Tuning an antibody Fv against proteic killer suppression protein

The site on this target, proteic killer suppression protein from Actinomycetes, posed a mixed chemical problem. Acidic side chains, which are costly to pull out of water, lay close to small hydrophobic groups and the polar backbone of a loop. An antibody had to accommodate all three with one surface.

Target sequence: MDVGYKDNKLEKLCTNQREMQRKRPDIQKKLRLRINALRAAETLGDLVADDPGGAWHDLHGKRAGTWAGELSGNWRLLVEPTPNALSAVDATVVDIEDYH

Starting antibody Fv: VH: QVQLVQSGAEVKKPGASVKVSCKASGYTFTSYDIHWVRQAPGQGLEWMGYIYVKYGLTNYHQNFKDRVTMTRDTSISTAYMELSRLRSDDTAVYYCARLLRTRTSPKGLDPWGQGTTVTVSS VL: DIVMSQSPSSLSASVGDRVTITCKSSQSVYYKRKNINYLAWYQQKPGKSPKLLIYWASNRASGVPDRFSGSGSGTDFTLTISSLQPEDFATYYCQQIYRGFTFGQGTKLEIK

Computed backbone of the complex, before any changes:
């Protein structure tokens, strides 16, 4: 997919291996896996099919159109596909969130 | 020519289910999403959901999520929409439509099926 | 959901008139990375399926006459018919496909 980032801080965390290791060693391995899967997939639908370890799913309610992929038992990578369709080629990484 | 042909009109009682078919021709069926849209008499268009045909993955509008099932059979280039626990306010014309796109960017719904009238009456 | 609001709800006009129909979204449907407004317009004649007129806010679909034009960006969009023809009396819908697939409530264009 064509992967963008909400801001420069999030981009650095998701794309710079030293920054990832330094700031988030707890999720580093899974974060690399999710970001690599995002980049390798052609569409959101291919991502869902080809990265089962991400358990990718659409959120609901106020957050419908935001998709979550697993980083740990509690932590999730949040992305917004554009448009919100399984055929979407574009995704924006918008957050890393703790699912308590 | 690209075409979507739907199954015929249906009359149902409240509490029943209806399954509408949508047969695609003139294009590669697995390359595009199929959307379902309904229109109650004298009302506007209401988006119900879509199926990503390649993998059979679905996305439903919250209003239908508990009652709608969208499926496909790629061997006969046909999509299906099933609506359960029918109510009188489900009386509508049900359309299938293809999401037209370039490789990277969707355009809009083109073409549409001819529509399937579903009447729910007690 | 992004709410789509059309104005007016109905309109009476004569053959040859210039008409405008507006569509307003509750959130921007502009995707900066591709420079695309994910806004479509449809025409629906009585008893018929809708027909795609305009995609990406301003691009005419195949076979759509030049008298139909779309404009706008972000949240505010306009469909213009430059010289109304007898076959243009229909209901018109906008739809966003940016975050979801929400239709406007429709604008009914009637003969005066």
């Amino acid at each position: 997919m064509d992967v963008g980032y909400k801001d420069n801080k999030l981009e650095k965390l998701c794309t710079n291996q030293r920054e990832m290791q330094r700031k988030r060693p707890d999720i580093q391995k899974k974060l690399r896996l999710r970001i690599n899967a995002l980049r390798a997939a052609e569409t959101l639908g291919d991502l869902v099919a080809d990265d089962p370890g991400g358990a990718w799913h659409d959120l609901h309610g106020k957050r419908a159109g935001t998709w979550a992929g697993e980083l740990s038992g509690n932590w999730r990578l949040l992305v917004e596909p554009t448009p919100n369709a399984l055929s979407a080629v574009d995704a924006t990484v918008v957050d890393i969130e703790d699912y308590h | 020519q690209v075409q979507l042909v739907q199954s015929g009109a249906e009359v149902k009682k409240p509490g029943a289910s209806v399954k509408v078919s949508c047969k695609a021709s003139g294009y590669t069926f697995t390359s595009y999403d199929i959307h379902w849209v309904r229109q109650a008499p004298g009302q506007g268009l209401e988006w119900m959901g879509y199926i990503y045909v390649k993998y059979g993955l679905t996305n439903y509008h919250q209003n239908f999520k508990d009652r709608v099932t969208m499926t496909r059979d790629t061997s006969i280039s046909t999509a299906y929409m099933e609506l359960s626990r029918l109510r009188s306010d489900d009386t509508a014309v049900y359309y299938c439509a293809r999401l037209l796109r370039t490789r990277t960017s969707p355009k809009g719904l083109d073409p549409w099926g001819q529509g399937t009238t579903v009447t729910v009456s007690s | 959901d992004i709410v789509m609001s059309q104005s007016p709800s109905s309109l009476s006009a004569s053959v040859g008139d210039r008409v405008t129909i507006t569509c307003k979204s509750s959130q921007s449907v502009y995707y900066k990375r591709k420079n695309i407004n994910y806004l479509a317009w449809y025409q629906q004649k009585p008893g018929k399926s809708p027909k795609l007129l305009i995609y990406w806010a301003s691009n005419r679909a195949s076979g759509v006459p030049d008298r139909f034009s779309g404009s706008g960006s972000g949240t505010d969009f306009t469909l213009t018919i430059s010289s109304l023809q007898p076959e243009d009396f229909a209901t018109y819908y906008c739809q966003q496909i940016y975050r979801g697939f929400t239709f406007g409530q429709g604008t009914k264009l009637e003969i005066k």

All structures and binding effects described here were computed, not measured in a laboratory. Residues were numbered sequentially along each chain rather than by an antibody scheme. Each step was compared with the parent sequence, meaning the best design up to that point.

Incorporating light-chain R33Y, in CDR-L1, was predicted to reduce affinity. The arginine had formed salt bridges with target D2 and D90 and a hydrogen bond to the D2 backbone, whereas the tyrosine found no well-defined position. A neutral ring was probably a poor substitute for a positive charge between two carboxylates, and the arginine stayed.

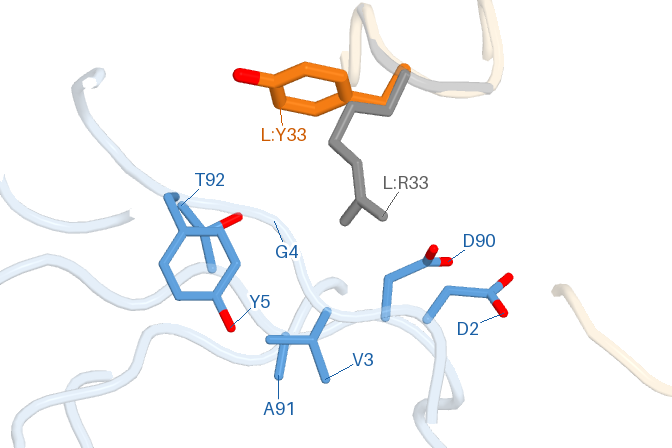
Light-chain R33Y near target D2, D90 and T92, with the old side chain gray, the new one orange and target residues blue. Only one of the repeated predictions is pictured each time, with dashes for its possible hydrogen bonds; only those that persist from model to model count as bonds in the text.

In the computational screen, light-chain Y31F/Y38W, both in CDR-L1, was predicted to strengthen binding. The phenylalanine lay against target T82 and D90, as its predecessor had. The tryptophan rested on target T82 and P83, which the old tyrosine had only grazed. Elsewhere, light-chain R33 gained hydrogen bonds to target T92 and the A91 backbone, and heavy-chain Y52 replaced heavy-chain Y55 in bonding to target D46. The broader ring may have covered the loop better, but neither change was tested alone. Both entered the parent sequence.

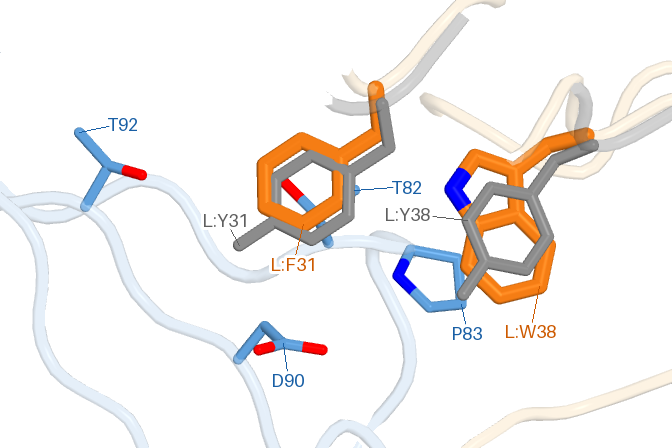
Light-chain Y31F/Y38W beside target T82, P83, D90 and T92.

The computed binding call for heavy-chain Y52F, in CDR-H2, was a loss. The ring still met target G45, L86 and S87, but the hydrogen bonds to target T43 and D46 vanished with the hydroxyl. Heavy-chain Y55 resumed its bond to target D46, apparently without making up the difference, so the tyrosine was retained.

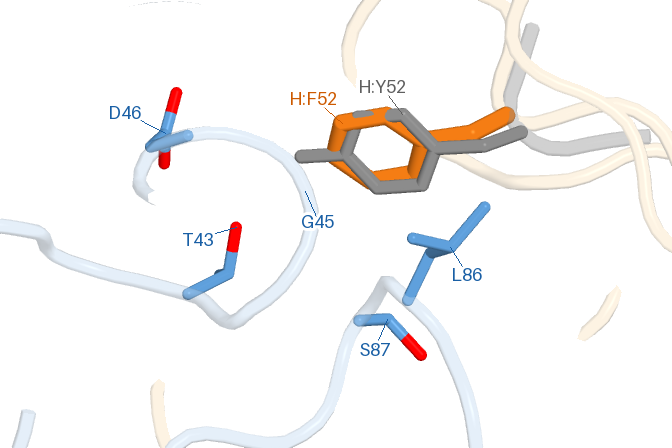
Heavy-chain Y52F among target T43, G45, D46, L86 and S87.

Heavy-chain T58D, also in CDR-H2, was marked as probably a worse binder and was dropped. The threonine had only brushed target L86, and the aspartate made no lasting contact. The contacts did not explain the loss, although extra negative charge may have been unwelcome near an acidic site.

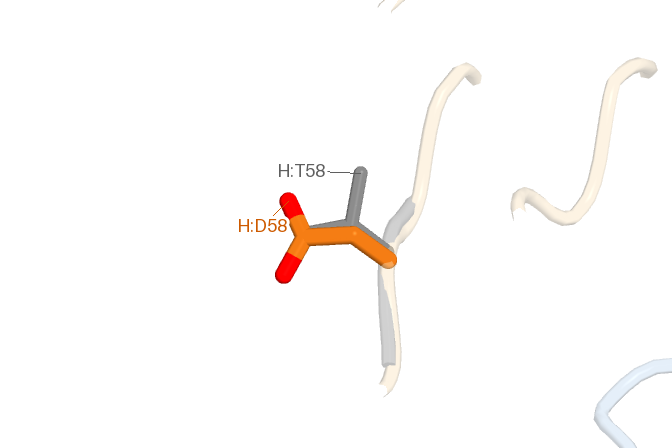
Heavy-chain T58D, with no target residue close enough to be drawn.

Variant light-chain Y98D, in CDR-L3, was annotated by the prediction as strongly affinity-enhancing. The backbone-to-backbone hydrogen bond with target N84 survived, while the ring's contact with target T82 disappeared. In CDR-H3, heavy-chain R101 gained a salt bridge to target E42 and heavy-chain P106 settled against target S87. Because the aspartate added no contact itself, the benefit may have come from letting other loops seat differently. The change was carried forward.

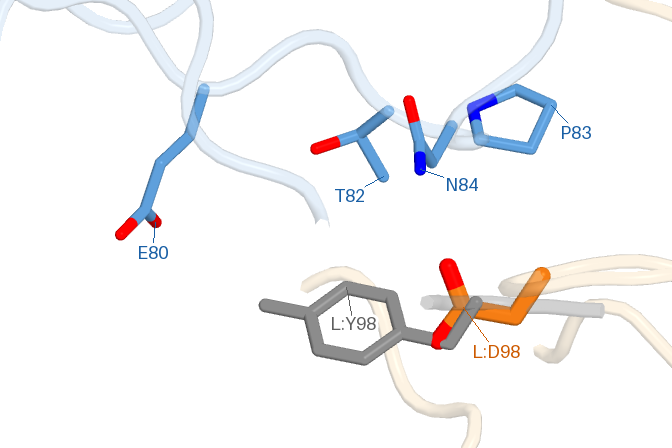
Light-chain Y98D near target E80, T82, P83 and N84.

As for the heavy-chain Y55G variant, it was expected to bind far worse. This CDR-H2 tyrosine had covered D46 and A49 on a target helix and hydrogen-bonded to target D50. Glycine kept none of that and may also have loosened the loop. The salt bridge to target E42 was lost too, and the parent sequence stood.

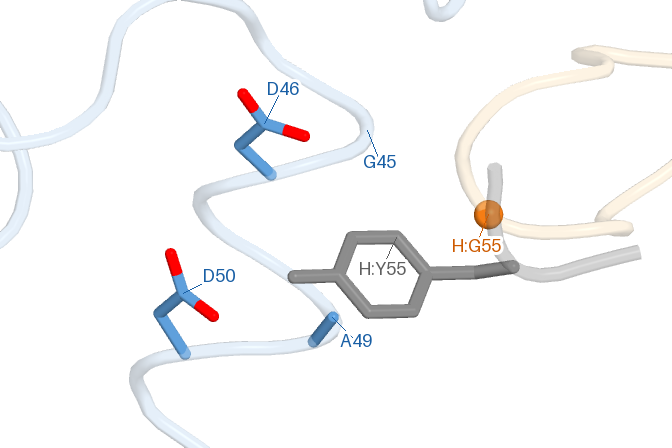
Heavy-chain Y55G facing target G45, D46, A49 and D50.

Incorporating heavy-chain R101E/S105F, in CDR-H3, was predicted to reduce affinity sharply. The charge reversal removed the salt bridge to target E42, while the phenylalanine pressed on target V89, which the serine had scarcely reached. The antibody also shifted on the target and lost contacts in both chains. Charge repulsion, added bulk or both could have been responsible, and neither change was kept.

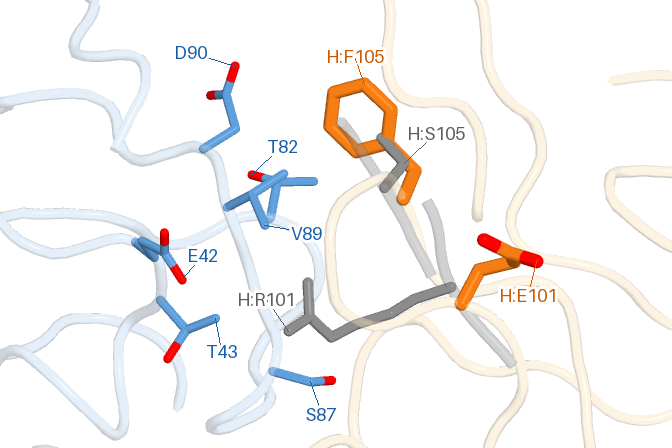
Heavy-chain R101E/S105F near target E42, S87, V89 and D90.

In the next step, heavy-chain Y55I was predicted to weaken binding. Isoleucine preserved the contact with target A49 but gave up target D46 and the hydrogen bond to target D50, and the bridge to target E42 again disappeared. The loss was smaller than with glycine, suggesting that a hydrophobic side chain did part of the job. Tyrosine remained in place.

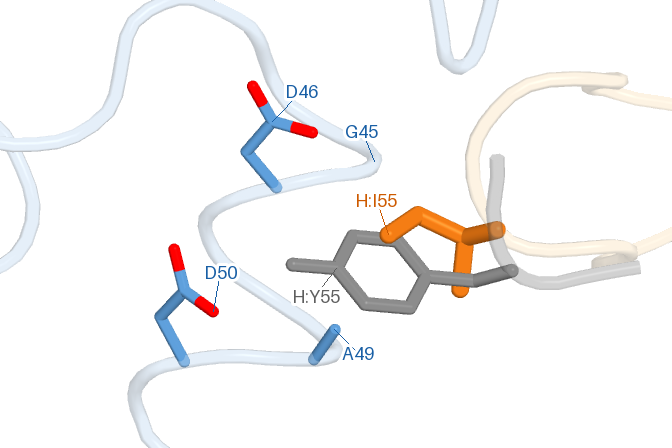
Heavy-chain Y55I facing target G45, D46, A49 and D50.

The modelled call for heavy-chain Y50V, in CDR-H2, was a large loss of binding. The tyrosine had lain against target A85 and L86 and hydrogen-bonded to the L86 backbone. Valine, probably too short to span the gap, held no stable contact, and polar contacts elsewhere rearranged. The change was discarded.

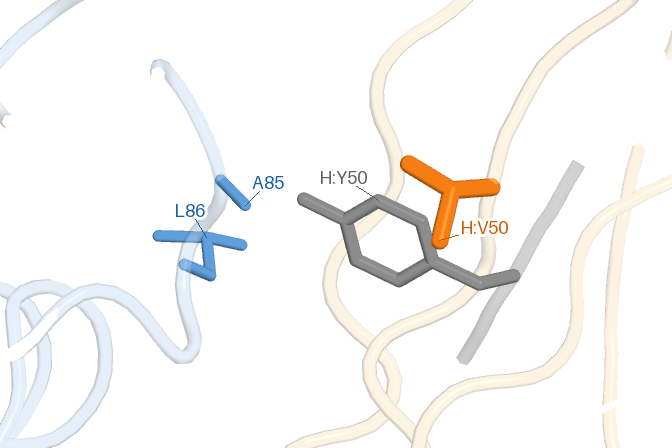
Heavy-chain Y50V beside target A85 and L86.

Light-chain I97H, in CDR-L3, came out of the prediction as probably a much worse binder. Histidine made fuller contact with target P83 than isoleucine had, yet heavy-chain R101 lost target E42 and heavy-chain P106 lost target S87. A polar ring here may have disturbed the seating of CDR-H3, outweighing the local gain. The parent sequence kept its isoleucine.

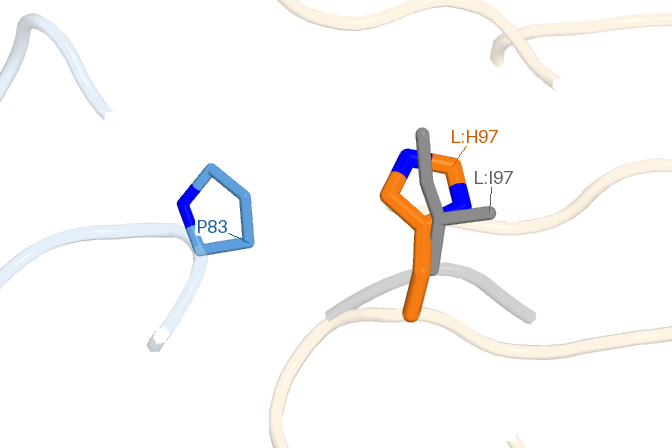
Light-chain I97H next to target P83.

Variant light-chain W38L was computed to be strongly affinity-lowering and was set aside. Where tryptophan had covered target T82 and P83, leucine only skimmed T82, and the heavy-chain contacts with target E42 and D50 were lost. Hydrophobic character alone seemed insufficient at this position, which appeared to need the reach of a broad ring.

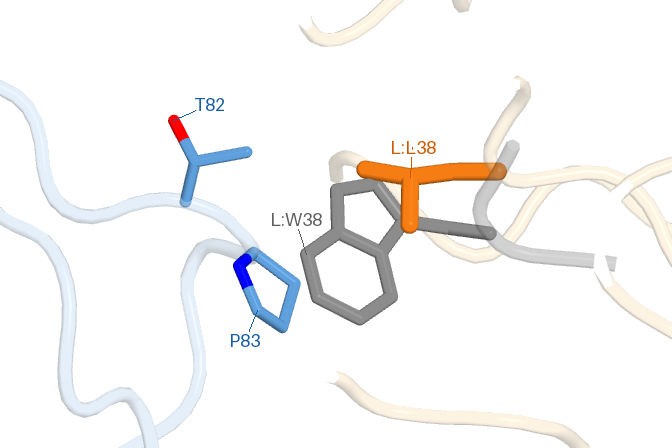
Light-chain W38L beside target T82 and P83.

When heavy-chain L99V was paired with light-chain R99W, the variant was expected to bind far worse. In CDR-H3, valine gave up the leucine's faint contact with target S87. In CDR-L3, tryptophan lay against target A64 and N84, where the parent's arginine had only brushed N84. The bridge to target E42 was also lost. The damage could not be assigned to either change, and both were dropped.

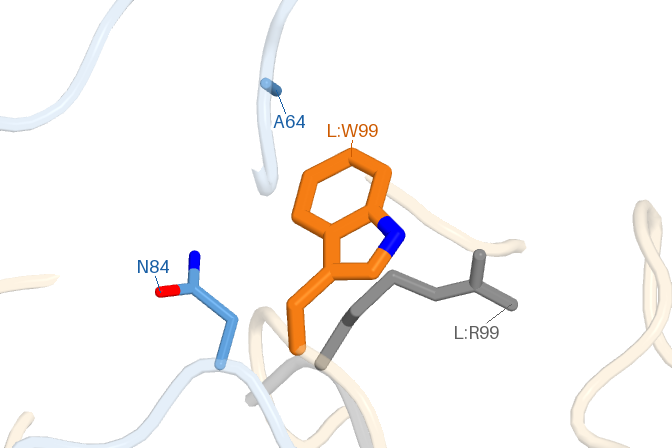
Light-chain R99W near target A64 and N84.

Incorporating heavy-chain P106L, in CDR-H3, was predicted to boost affinity. Leucine met target P83 and S87 just as proline had, and light-chain R33 gained a salt bridge to target D2. The larger, more flexible side chain may have fitted the loop more snugly, though the unchanged partners left the cause uncertain. This variant became the parent sequence.

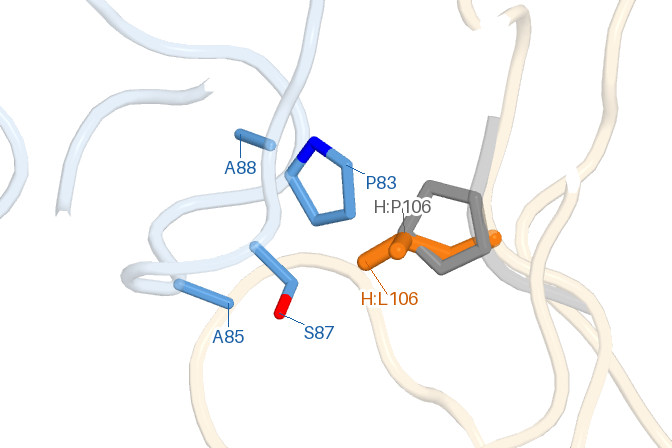
Heavy-chain P106L among target P83, A85, S87 and A88.

In the screen, heavy-chain Y50F/L57N, in CDR-H2, was predicted to weaken binding. Phenylalanine touched target A85 and L86 but could not hydrogen-bond to the L86 backbone. Asparagine kept the leucine's contact with target L86 but lost target V48, placing a polar amide on a hydrophobic patch. Either change could have explained the result, and neither was adopted.

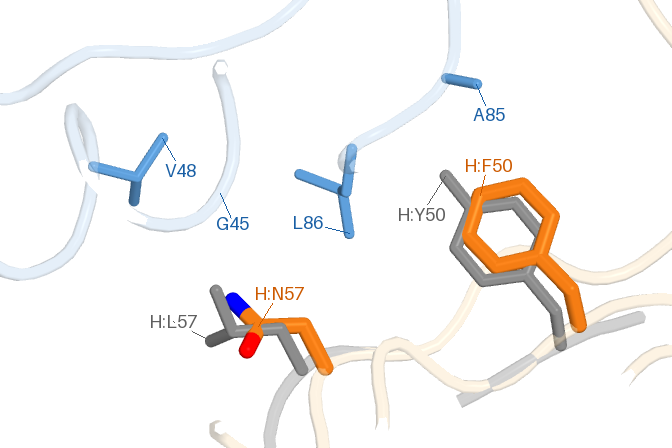
Heavy-chain Y50F/L57N near target G45, V48, A85 and L86.

The predicted binding call for heavy-chain T104R, in CDR-H3, was essentially no change. Both side chains only grazed target V89 and D90, and light-chain R33 lost its salt bridge to target D2. The new arginine formed no bridge of its own, so merely placing a positive charge near an acid seemed to bring little. The threonine stayed.

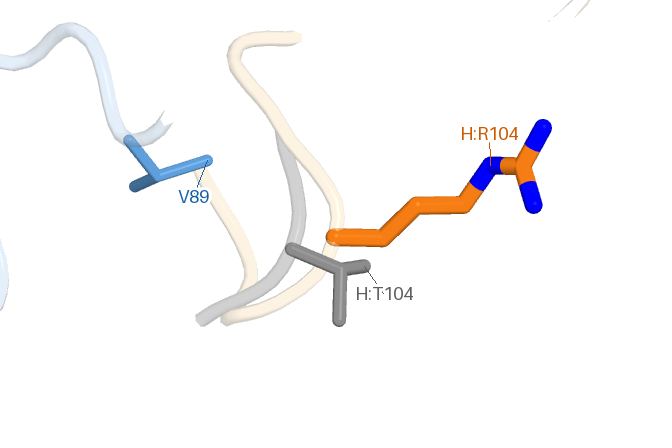
Heavy-chain T104R next to target V89.

Heavy-chain Y50W was flagged by the prediction as probably a much worse binder. Tryptophan rested on target A85 and L86 but, like valine and phenylalanine, lacked the hydrogen bond to the L86 backbone. Together these variants suggested that the position needed a ring of tyrosine's size carrying a well-placed hydroxyl. The change was not kept.

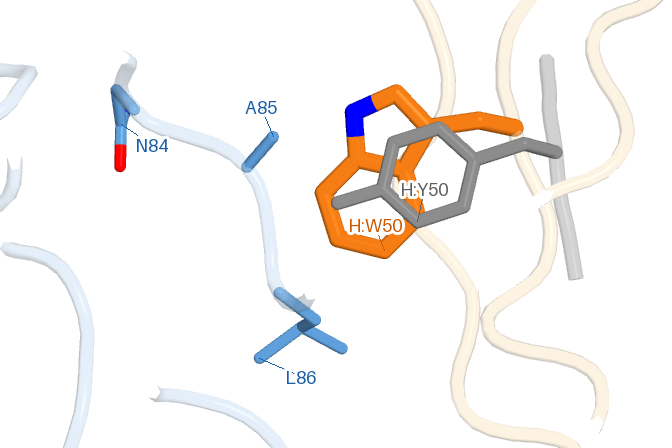
Heavy-chain Y50W beside target N84, A85 and L86.

The best design overall combined light-chain Y31F/Y38W/Y98D with heavy-chain P106L. It was predicted to bind far better than the start, with a confidently modelled interface.

Final sequence: VH: QVQLVQSGAEVKKPGASVKVSCKASGYTFTSYDIHWVRQAPGQGLEWMGYIYVKYGLTNYHQNFKDRVTMTRDTSISTAYMELSRLRSDDTAVYYCARLLRTRTSLKGLDPWGQGTTVTVSS VL: DIVMSQSPSSLSASVGDRVTITCKSSQSVYFKRKNINWLAWYQQKPGKSPKLLIYWASNRASGVPDRFSGSGSGTDFTLTISSLQPEDFATYYCQQIDRGFTFGQGTKLEIK

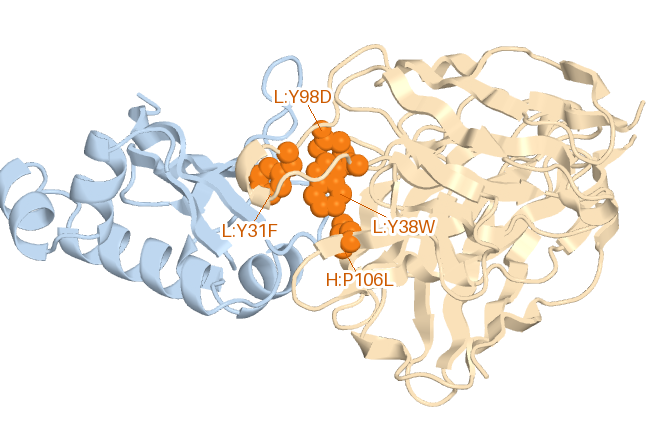
The whole final complex, with the target pale blue, the binder pale orange and side chains that differ from the start as orange spheres.

Along the target loop from T82 to S87, the predictions favored close hydrophobic cover from tryptophan at light-chain 38, introduced alongside phenylalanine at light-chain 31, and from leucine at heavy-chain 106. They favored tyrosines at heavy-chain 50, 52 and 55, each combining ring contact with hydrogen bonding to the target's loops or helix. At light-chain 98, which held the target through its backbone, they strongly preferred aspartate to tyrosine.

Positive charge was favored where it paired directly with an acid, most clearly at light-chain R33 between target D2 and D90, and possibly at heavy-chain R101 opposite target E42. The predictions argued against shrinking the aromatic residues that covered the target, removing the hydroxyls of the three heavy-chain tyrosines, or placing aspartate at heavy-chain 58, histidine at light-chain 97 or tryptophan at heavy-chain 50. Extra surface contact was generally a poor trade when it cost a well-placed hydrogen bond or salt bridge.